The target is a KTSC domain-containing protein from Alteribacter.

Target sequence: MLNQPVKQTYYKVHKVTNSIEQKTVEHERTLTMDQNEIQTAHRSFKFKDVFDISYRPLQEEEGLLYLHTSKGVYSYMVKDDPAPFIDAFKKLDRQES

Starting nanobody, numbered sequentially along the chain: QVQLVESGGGLVQPGGSLRLSCAASRSFDIFDLHGWYRQAPGKERESVASHISGLPPVYADSVKGRFTISRDNAKNTVYLQMNSLKPEDTAVYYCTTEDILINLRSWGQGTQVTVSS

Predicted complex (target, then binder):
């Protein structure tokens, strides 16, 4: 049982192009999880529809976080250790069984 | 563009097994995501299995322990081994492959699986 939502920072990368320059912009976003749902900036997943959360490290502190859901797999670039977020998911998932 | 062709569906009794195949038109690489989805009449399409290269496969709770996703890189083919089949598994099964770096997903045309006495 969580008393407060658990959060994970992720980043969305955009290329911004005009007639003079091409520039990469990163937007900081948040995954928020409680017993009912996992929310992102653009969508929400019912907690029961998320089957697992996995992680692929790319560099020491950078990697891809994957939400495995009934609607498919969604990827999020993270720059800090997602282990606390993943561990919270697994604890909540065990309580649901 | 990747073309995907599913095969191996059919009619099977409860408790039986089927192996679905999904032949792809290109080789797989480390960033490919492979998936199997199903859609029963009147229901939303749902993911049943997914596999990101180099990571453990993930299964929907309803099929965990009964279904196994695998692949043969030499044949550019992804498989879904379905054991202990139940009437609730009746659906059209679709395979997917996605380049997860660019979020480009390809779908097969589907193969029917019917579990009935």
């Amino acid at each position: 049982m969580l008393n407060q939502p658990v959060k994970q920072t992720y980043y969305k990368v955009h290329k911004v192009t005009n007639s003079i320059e091409q520039k990469t912009v990163e937007h900081e976003r948040t995954l928020t999880m409680d017993q009912n749902e996992i929310q992102t900036a653009h969508r929400s997943f019912k907690f029961k529809d998320v089957f697992d959360i996995s992680y692929r490290p790319l560099q020491e502190e950078e990697g891809l976080l994957y939400l495995h859901t009934s609607k498919g797999v969604y990827s999020y670039m993270v720059k800090d250790d997602p282990a606390p977020f993943i561990d919270a998911f697994k604890k909540l998932d065990r309580q649901e069984s | 563009q990747v073309q995907l062709v599913e095969s191996g569906g059919g009619l099977v009794q409860p408790g039986g097994s089927l192996r679905l195949s999904c032949a792809a038109s290109r080789s797989f690489d480390i960033f490919d995501l492979h998936g199997w989805y199903r859609q029963a009449p009147g229901k939303e399409r749902e993911s049943v299995a997914s596999h990101i290269s180099g990571l453990p496969p993930v299964y929907a709770d309803s099929v965990k322990g009964r279904f196994t996703i695998s692949r043969d890189n030499a044949k550019n083919t992804v498989y879904l081994q379905m054991n202990s089949l139940k009437p609730e598994d009746t659906a059209v099964y679709y395979c997917t492959t996605e380049d997860i770096l660019i979020n480009l997903r390809s779908w097969g045309q589907g193969t029917q699986v019917t579990v009935s006495s």

All structures and binding effects here are computed rather than measured, so any of them could be mistaken.

Engineered into the starting design, our first baseline, the substitution of valine 58 to histidine is predicted to loosen binding sharply. Val58 sits in the binder's CDR2 loop and rests against the target's Phe51, Asp52 and His68. With histidine there, the complex has no reliable pose. A larger, polar ring may fit poorly in a space that holds a compact hydrocarbon.

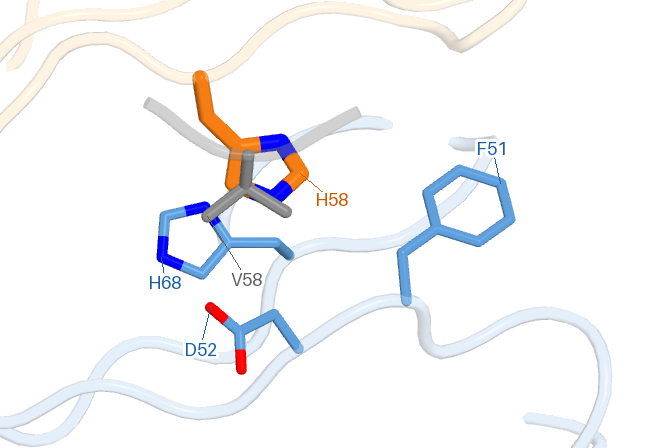
Valine 58 to histidine beside the target's Phe51, Asp52 and His68, with the old side chain in gray, the new one in orange and target residues in blue. These views use one predicted model apiece and draw its polar contacts as dashes; the text goes by what most predictions agree on, which may be fewer bonds.

Modeling suggests that on changing serine 50 to leucine, the binder loses much of its affinity. Ser50, also in CDR2, makes a hydrogen bond to the target's His68. Leucine is bulkier and has no hydroxyl to make that bond, which may be why the variant finds no convincing way to dock.

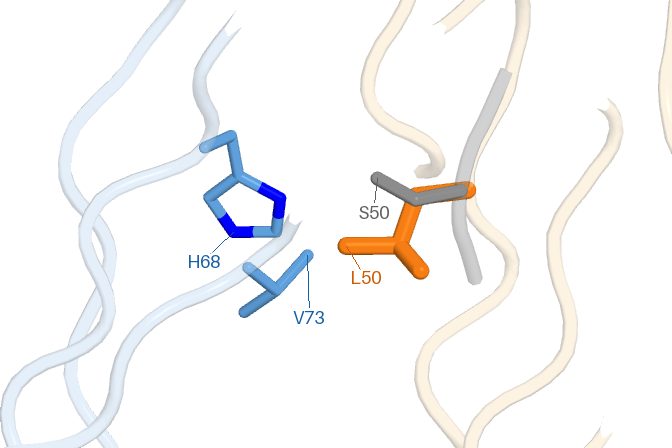
Serine 50 to leucine, laid onto the baseline pose, near the target's His68 and Val73.

If you change leucine 55 to histidine, predicted binding goes down steeply. The binder's Leu55, in CDR2, lies against the target's Tyr66, whose aromatic ring is a natural partner for a greasy side chain. Histidine is more polar and probably covers that surface less well, though its placement is too uncertain to say.

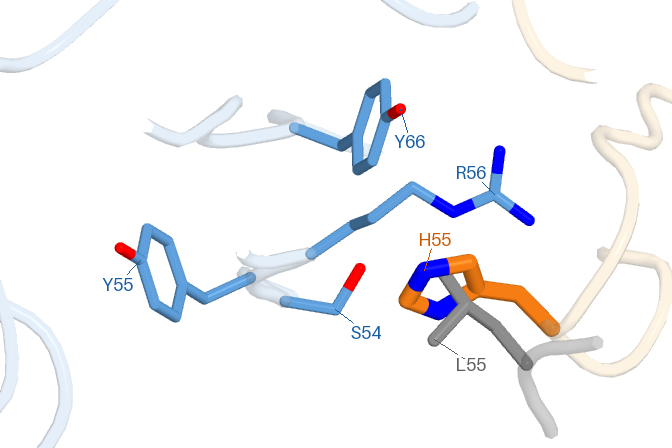
Leucine 55 to histidine, with the target's Ser54, Tyr55, Arg56 and Tyr66.

With serine 50 to glycine and leucine 55 to arginine installed together, the binder is expected to be far inferior, and no dependable pose emerges. Glycine removes the hydroxyl that bonds to the target's His68. Arginine puts a positive charge where leucine met the target's Tyr66, close to the likewise positive Arg56. Either could hurt, and this variant cannot separate them.

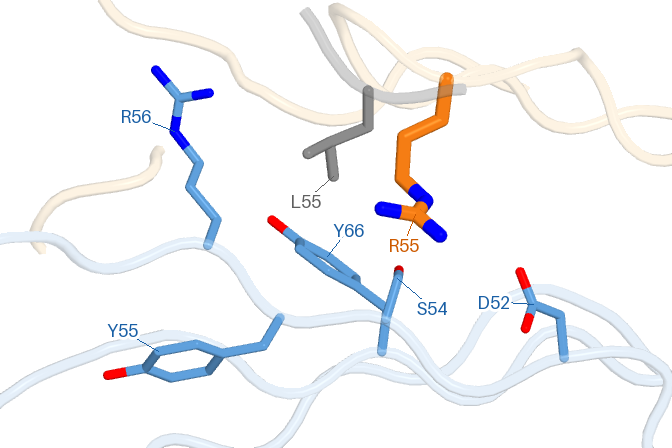
Leucine 55 to arginine, with the target's Asp52, Ser54, Tyr55, Arg56 and Tyr66.

In terms of predicted binding, serine 50 to glutamate leaves the binder far behind the baseline. Glutamate can accept hydrogen bonds, so in principle it could take over from serine at the target's His68, but the complex fails to settle into a clear arrangement. Polarity alone seems insufficient: glutamate is longer, and its charge is costly to bury.

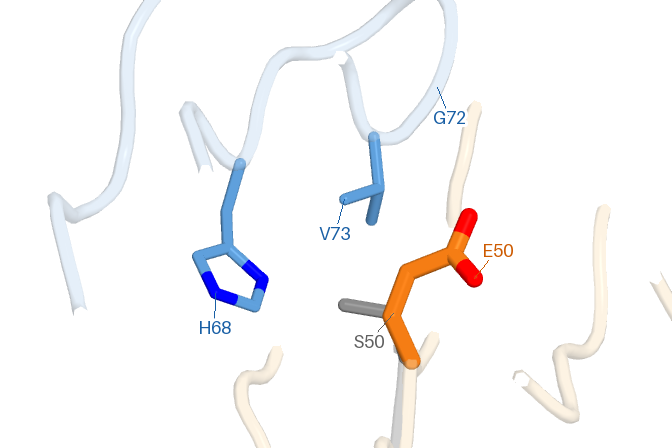
Serine 50 to glutamate, with the target's His68, Gly72 and Val73.

The next variant takes valine 58 to arginine, and it likely binds much more loosely. Valine's contacts with the target's Phe51, Asp52 and His68 give way to an uncertain pose. One might imagine a salt bridge to Asp52, but as with histidine, a large polar group seems hard to accommodate here.

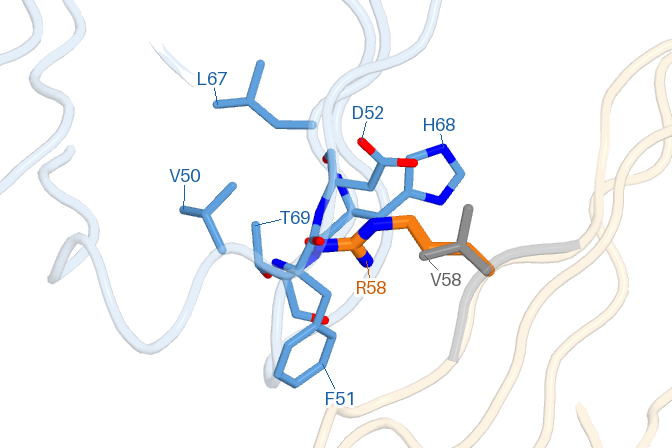
Valine 58 to arginine, laid onto the baseline pose, among target residues including Phe51, Asp52 and His68.

Introduced into the baseline, tyrosine 59 to phenylalanine tightens predicted binding. This CDR2 residue only grazes the target's Phe51, both before and after losing its hydroxyl, so the contacts do not explain the gain. Phe59 is carried forward in the new baseline.

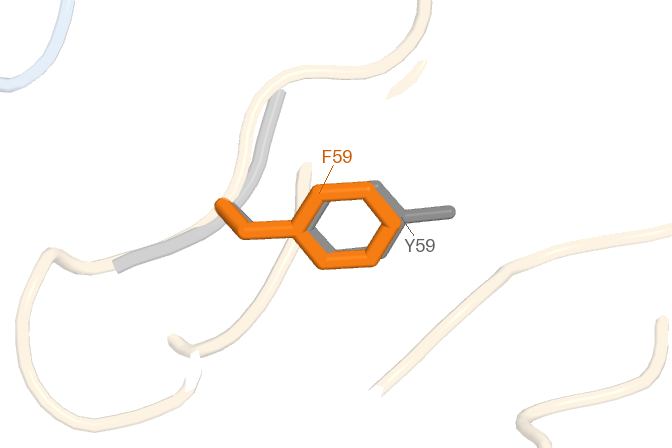
Tyrosine 59 to phenylalanine, with no target residue close enough to be drawn.

Modeling indicates that with leucine 55 changed to valine, affinity falls a long way. Leucine's contact with the target's Tyr66 is replaced by no trustworthy pose at all. Valine is still hydrophobic, but it is shorter and branches close to the backbone, so this position may need reach as well as nonpolar surface.

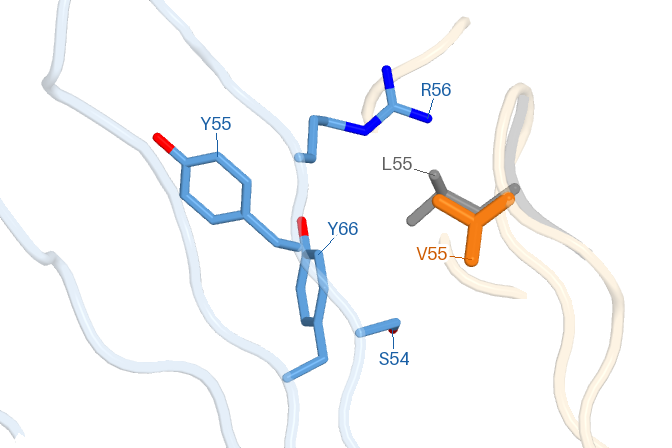
Leucine 55 to valine, with the target's Ser54, Tyr55, Arg56 and Tyr66.

Change valine 58 to alanine, and predicted binding stays about where it is. Alanine keeps the contact with the target's His68 while giving up Phe51 and Asp52. Those lost contacts apparently matter little, and the site seems to tolerate shrinking much better than large polar replacements. The baseline keeps Val58.

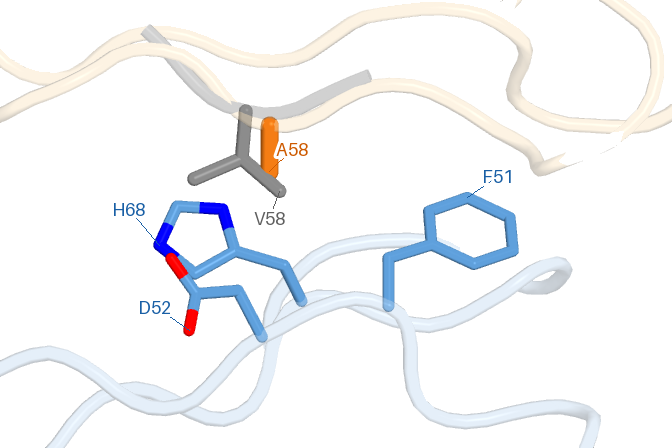
Valine 58 to alanine, with the target's Phe51, Asp52 and His68.

With isoleucine 30 to glutamine and valine 58 to asparagine in place, the nanobody is predicted to be a much poorer binder. Ile30, in CDR1, only brushes the target's Arg56, while Val58 lies against Phe51, Asp52 and His68. Both substitutions trade hydrocarbon for a polar amide, and the pose becomes unreliable. Trouble at position 58 would fit the earlier polar replacements, but Gln30 could also contribute.

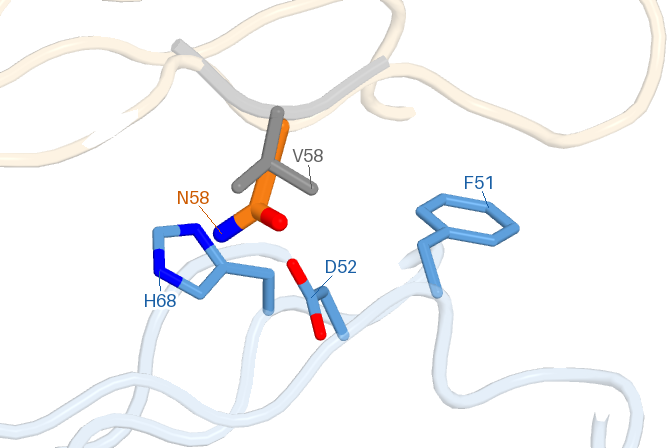
Valine 58 to asparagine, laid onto the baseline pose, near the target's Phe51, Asp52 and His68.

As far as modeled binding goes, histidine 34 to leucine together with phenylalanine 59 to tyrosine makes the binder inferior to the baseline. Position 34, in CDR1, has no lasting contact with the target as either residue, and position 59 still just skims the target's Phe51. Undoing the earlier gain at 59 could account for the drop, so the effect of Leu34 remains unclear.

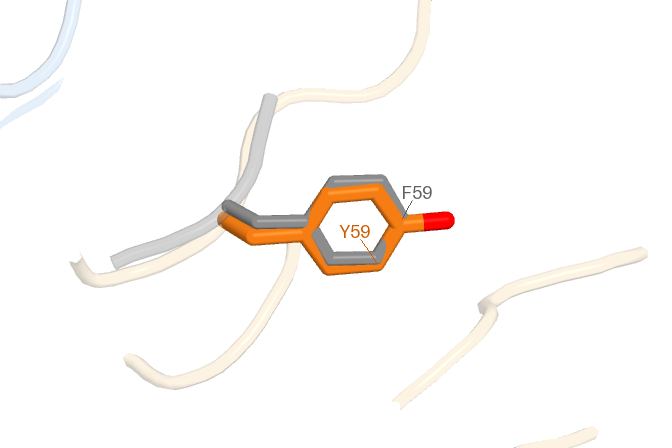
Phenylalanine 59 to tyrosine, with no target residue near enough to show.

Next comes serine 50 to glycine on its own, and the computed result is far looser binding. The hydrogen bond to the target's His68 disappears, and glycine makes no stable contact in its place. The binder's Phe31 picks up a contact with the target's Leu64, which evidently does not compensate. Since removing the side chain also hurts, serine seems to contribute more than small size. This substitution could also have been enough to sink the earlier pairing with Arg55.

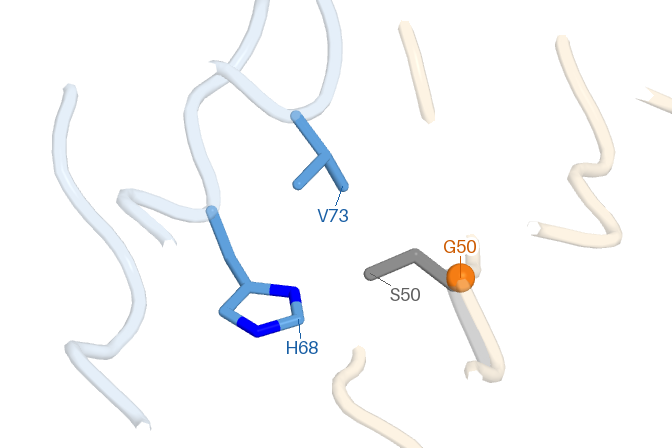
Serine 50 to glycine, with the target's His68 and Val73.

Built into the baseline, serine 50 to tyrosine is predicted to weaken binding severely, and leaves the docking unresolved. Tyrosine has a hydroxyl, but carries it at the end of a large ring, probably too far out to reproduce serine's bond to the target's His68. Taken together, the variants at 50 suggest a need for a hydrogen-bonding group close to the backbone.

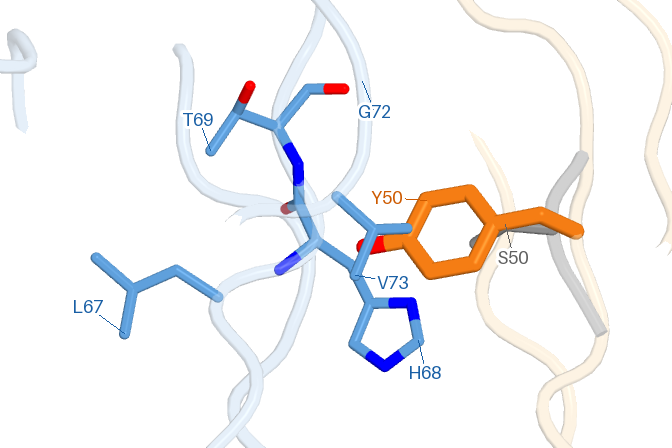
Serine 50 to tyrosine, laid onto the baseline pose, with the target's Leu67, His68, Thr69, Gly72 and Val73.

In the modeling, isoleucine 52 to glutamate costs the binder much of its affinity. Ile52, in CDR2, leans on the target's Tyr66, as Leu55 and the CDR3 residue Ile100 do in the starting design. Glutamate yields no well-defined complex, plausibly because it brings a charge that prefers water into a hydrophobic cluster.

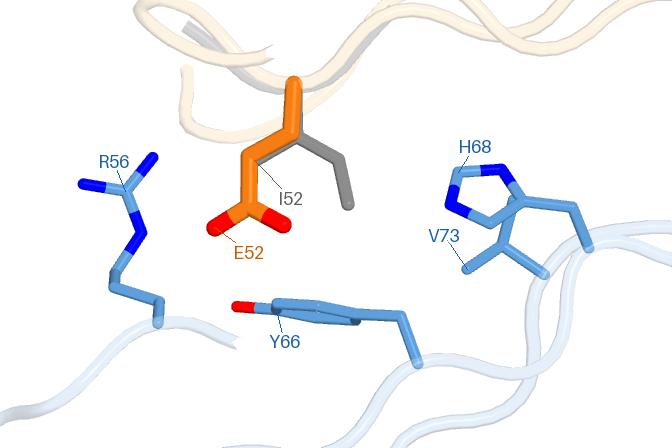
Isoleucine 52 to glutamate, laid onto the baseline pose, with the target's Arg56, Tyr66, His68 and Val73.

If you change leucine 33 to valine, predicted binding goes up. This CDR1 residue touches the target's Val73 in both forms, and the new contacts appear elsewhere: the binder's Phe31 meets the target's Leu64, and its Leu55 meets Arg56. The shorter side chain may let the neighboring loops settle closer while preserving a nonpolar contact. Val33 joins Phe59 in the baseline.

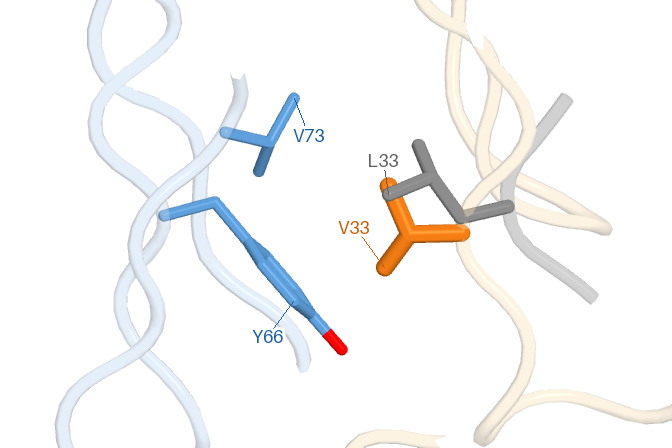
Leucine 33 to valine, with the target's Tyr66 and Val73.

With glutamate 98 to leucine installed, the nanobody is expected to be a roughly equivalent binder. This CDR3 position makes only glancing contact with the target's Val73, whether charged or hydrophobic. Extra nonpolar surface probably earns little unless it is actually buried against the target. The baseline keeps Glu98.

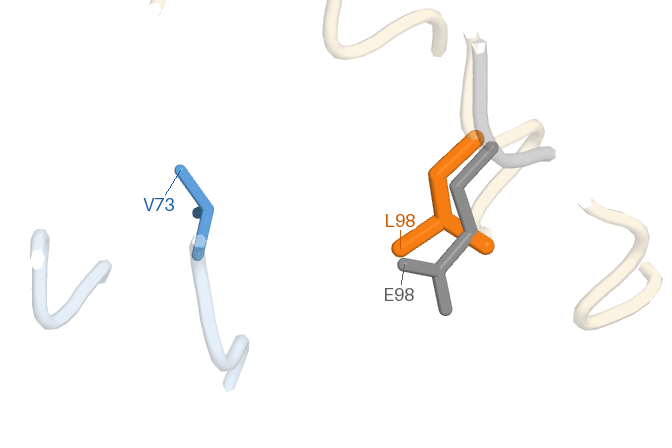
Glutamate 98 to leucine, with the target's Val73.

In terms of predicted binding, phenylalanine 31 to valine combined with leucine 55 to tryptophan makes the binder superior to the baseline. In CDR1, Phe31 touched the target's Leu58 and Leu64, and valine keeps only Leu64. At position 55, leucine touched the target's Arg56 and Tyr66. Tryptophan retains both, spreads onto Ser54, Tyr55 and His68, and makes a hydrogen bond to Ser54. Its broad ring system offers a hydrogen-bond donor along with more nonpolar surface than histidine or valine, which may be why it suits this patch.

The pose also shifts. In the binder's framework, Ser47 trades its backbone hydrogen bond with the target's Ser70 for contact with Lys71 and a hydrogen bond to that residue's backbone. The binder's Ser50 now touches the target's Gly72, while its Tyr37 leaves Gly72 and its Glu44 loses a salt bridge with Lys71. Both substitutions are carried forward, and since neither was tried alone, the credit belongs to the pair.

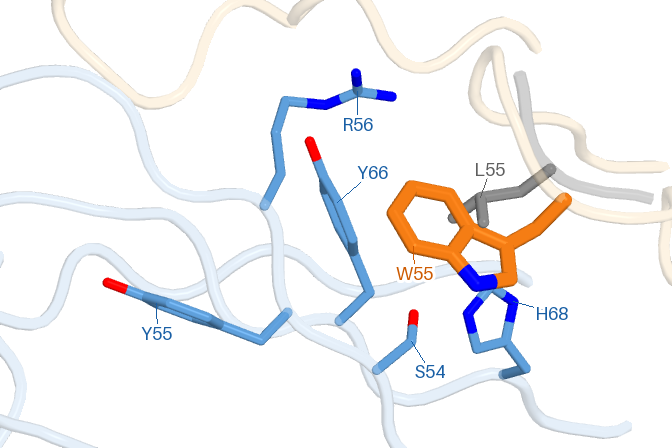
Leucine 55 to tryptophan, with the old binder laid onto the new pose, beside the target's Ser54, Tyr55, Arg56, Tyr66 and His68.

That variant is the best design overall, differing from the start by Val31, Val33, Trp55 and Phe59. It is predicted to bind far better than the starting nanobody, with a confidently modeled interface.

Final sequence: QVQLVESGGGLVQPGGSLRLSCAASRSFDIVDVHGWYRQAPGKERESVASHISGWPPVFADSVKGRFTISRDNAKNTVYLQMNSLKPEDTAVYYCTTEDILINLRSWGQGTQVTVSS

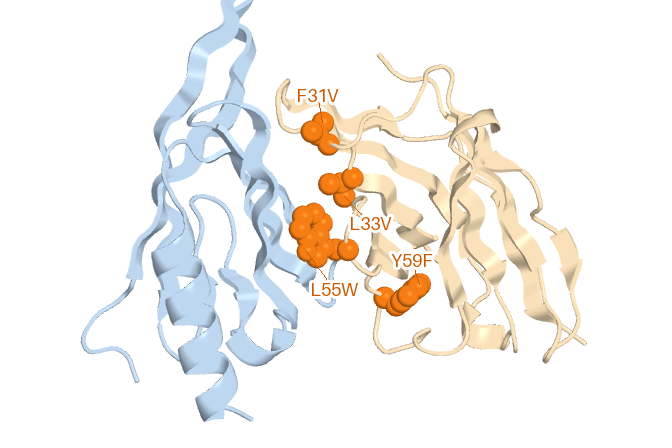
The final complex, with the target in pale blue, the binder in pale orange and side chains that differ from the start as orange spheres.

The predictions favor a binder that covers the target's strands around Tyr66, His68 and Val73, with CDR2 doing much of the work. At binder position 50 they favor serine, which bonds to His68 at first and to the backbone of Val73 in the final pose. Position 52 suits a hydrophobic residue such as isoleucine against Tyr66 and Val73. Position 55 appears to want a large, mostly nonpolar side chain: leucine serves, and tryptophan is favored when paired with Val31. Position 58 suits a small nonpolar one, valine or alanine, beside His68.

Around that center, the predictions prefer valine to leucine at 33 and, for reasons the contacts do not reveal, phenylalanine to tyrosine at 59. The final model also has the binder's Ile30 and the backbone of its Ser53 meeting the target's Arg56, and Ser47 holding the loop at Lys71. From CDR3, Ile100 covers the target's Leu64 and Ser75, Leu101 covers Leu58 and Met77, and Asn103 hydrogen bonds to Lys12 and the backbone of Val13, although these three were never varied.

The changes to avoid, on these predictions, are enlarging or removing the side chain at 50, putting a negative charge at 52, placing histidine or valine at 55, and bringing large polar groups to 58.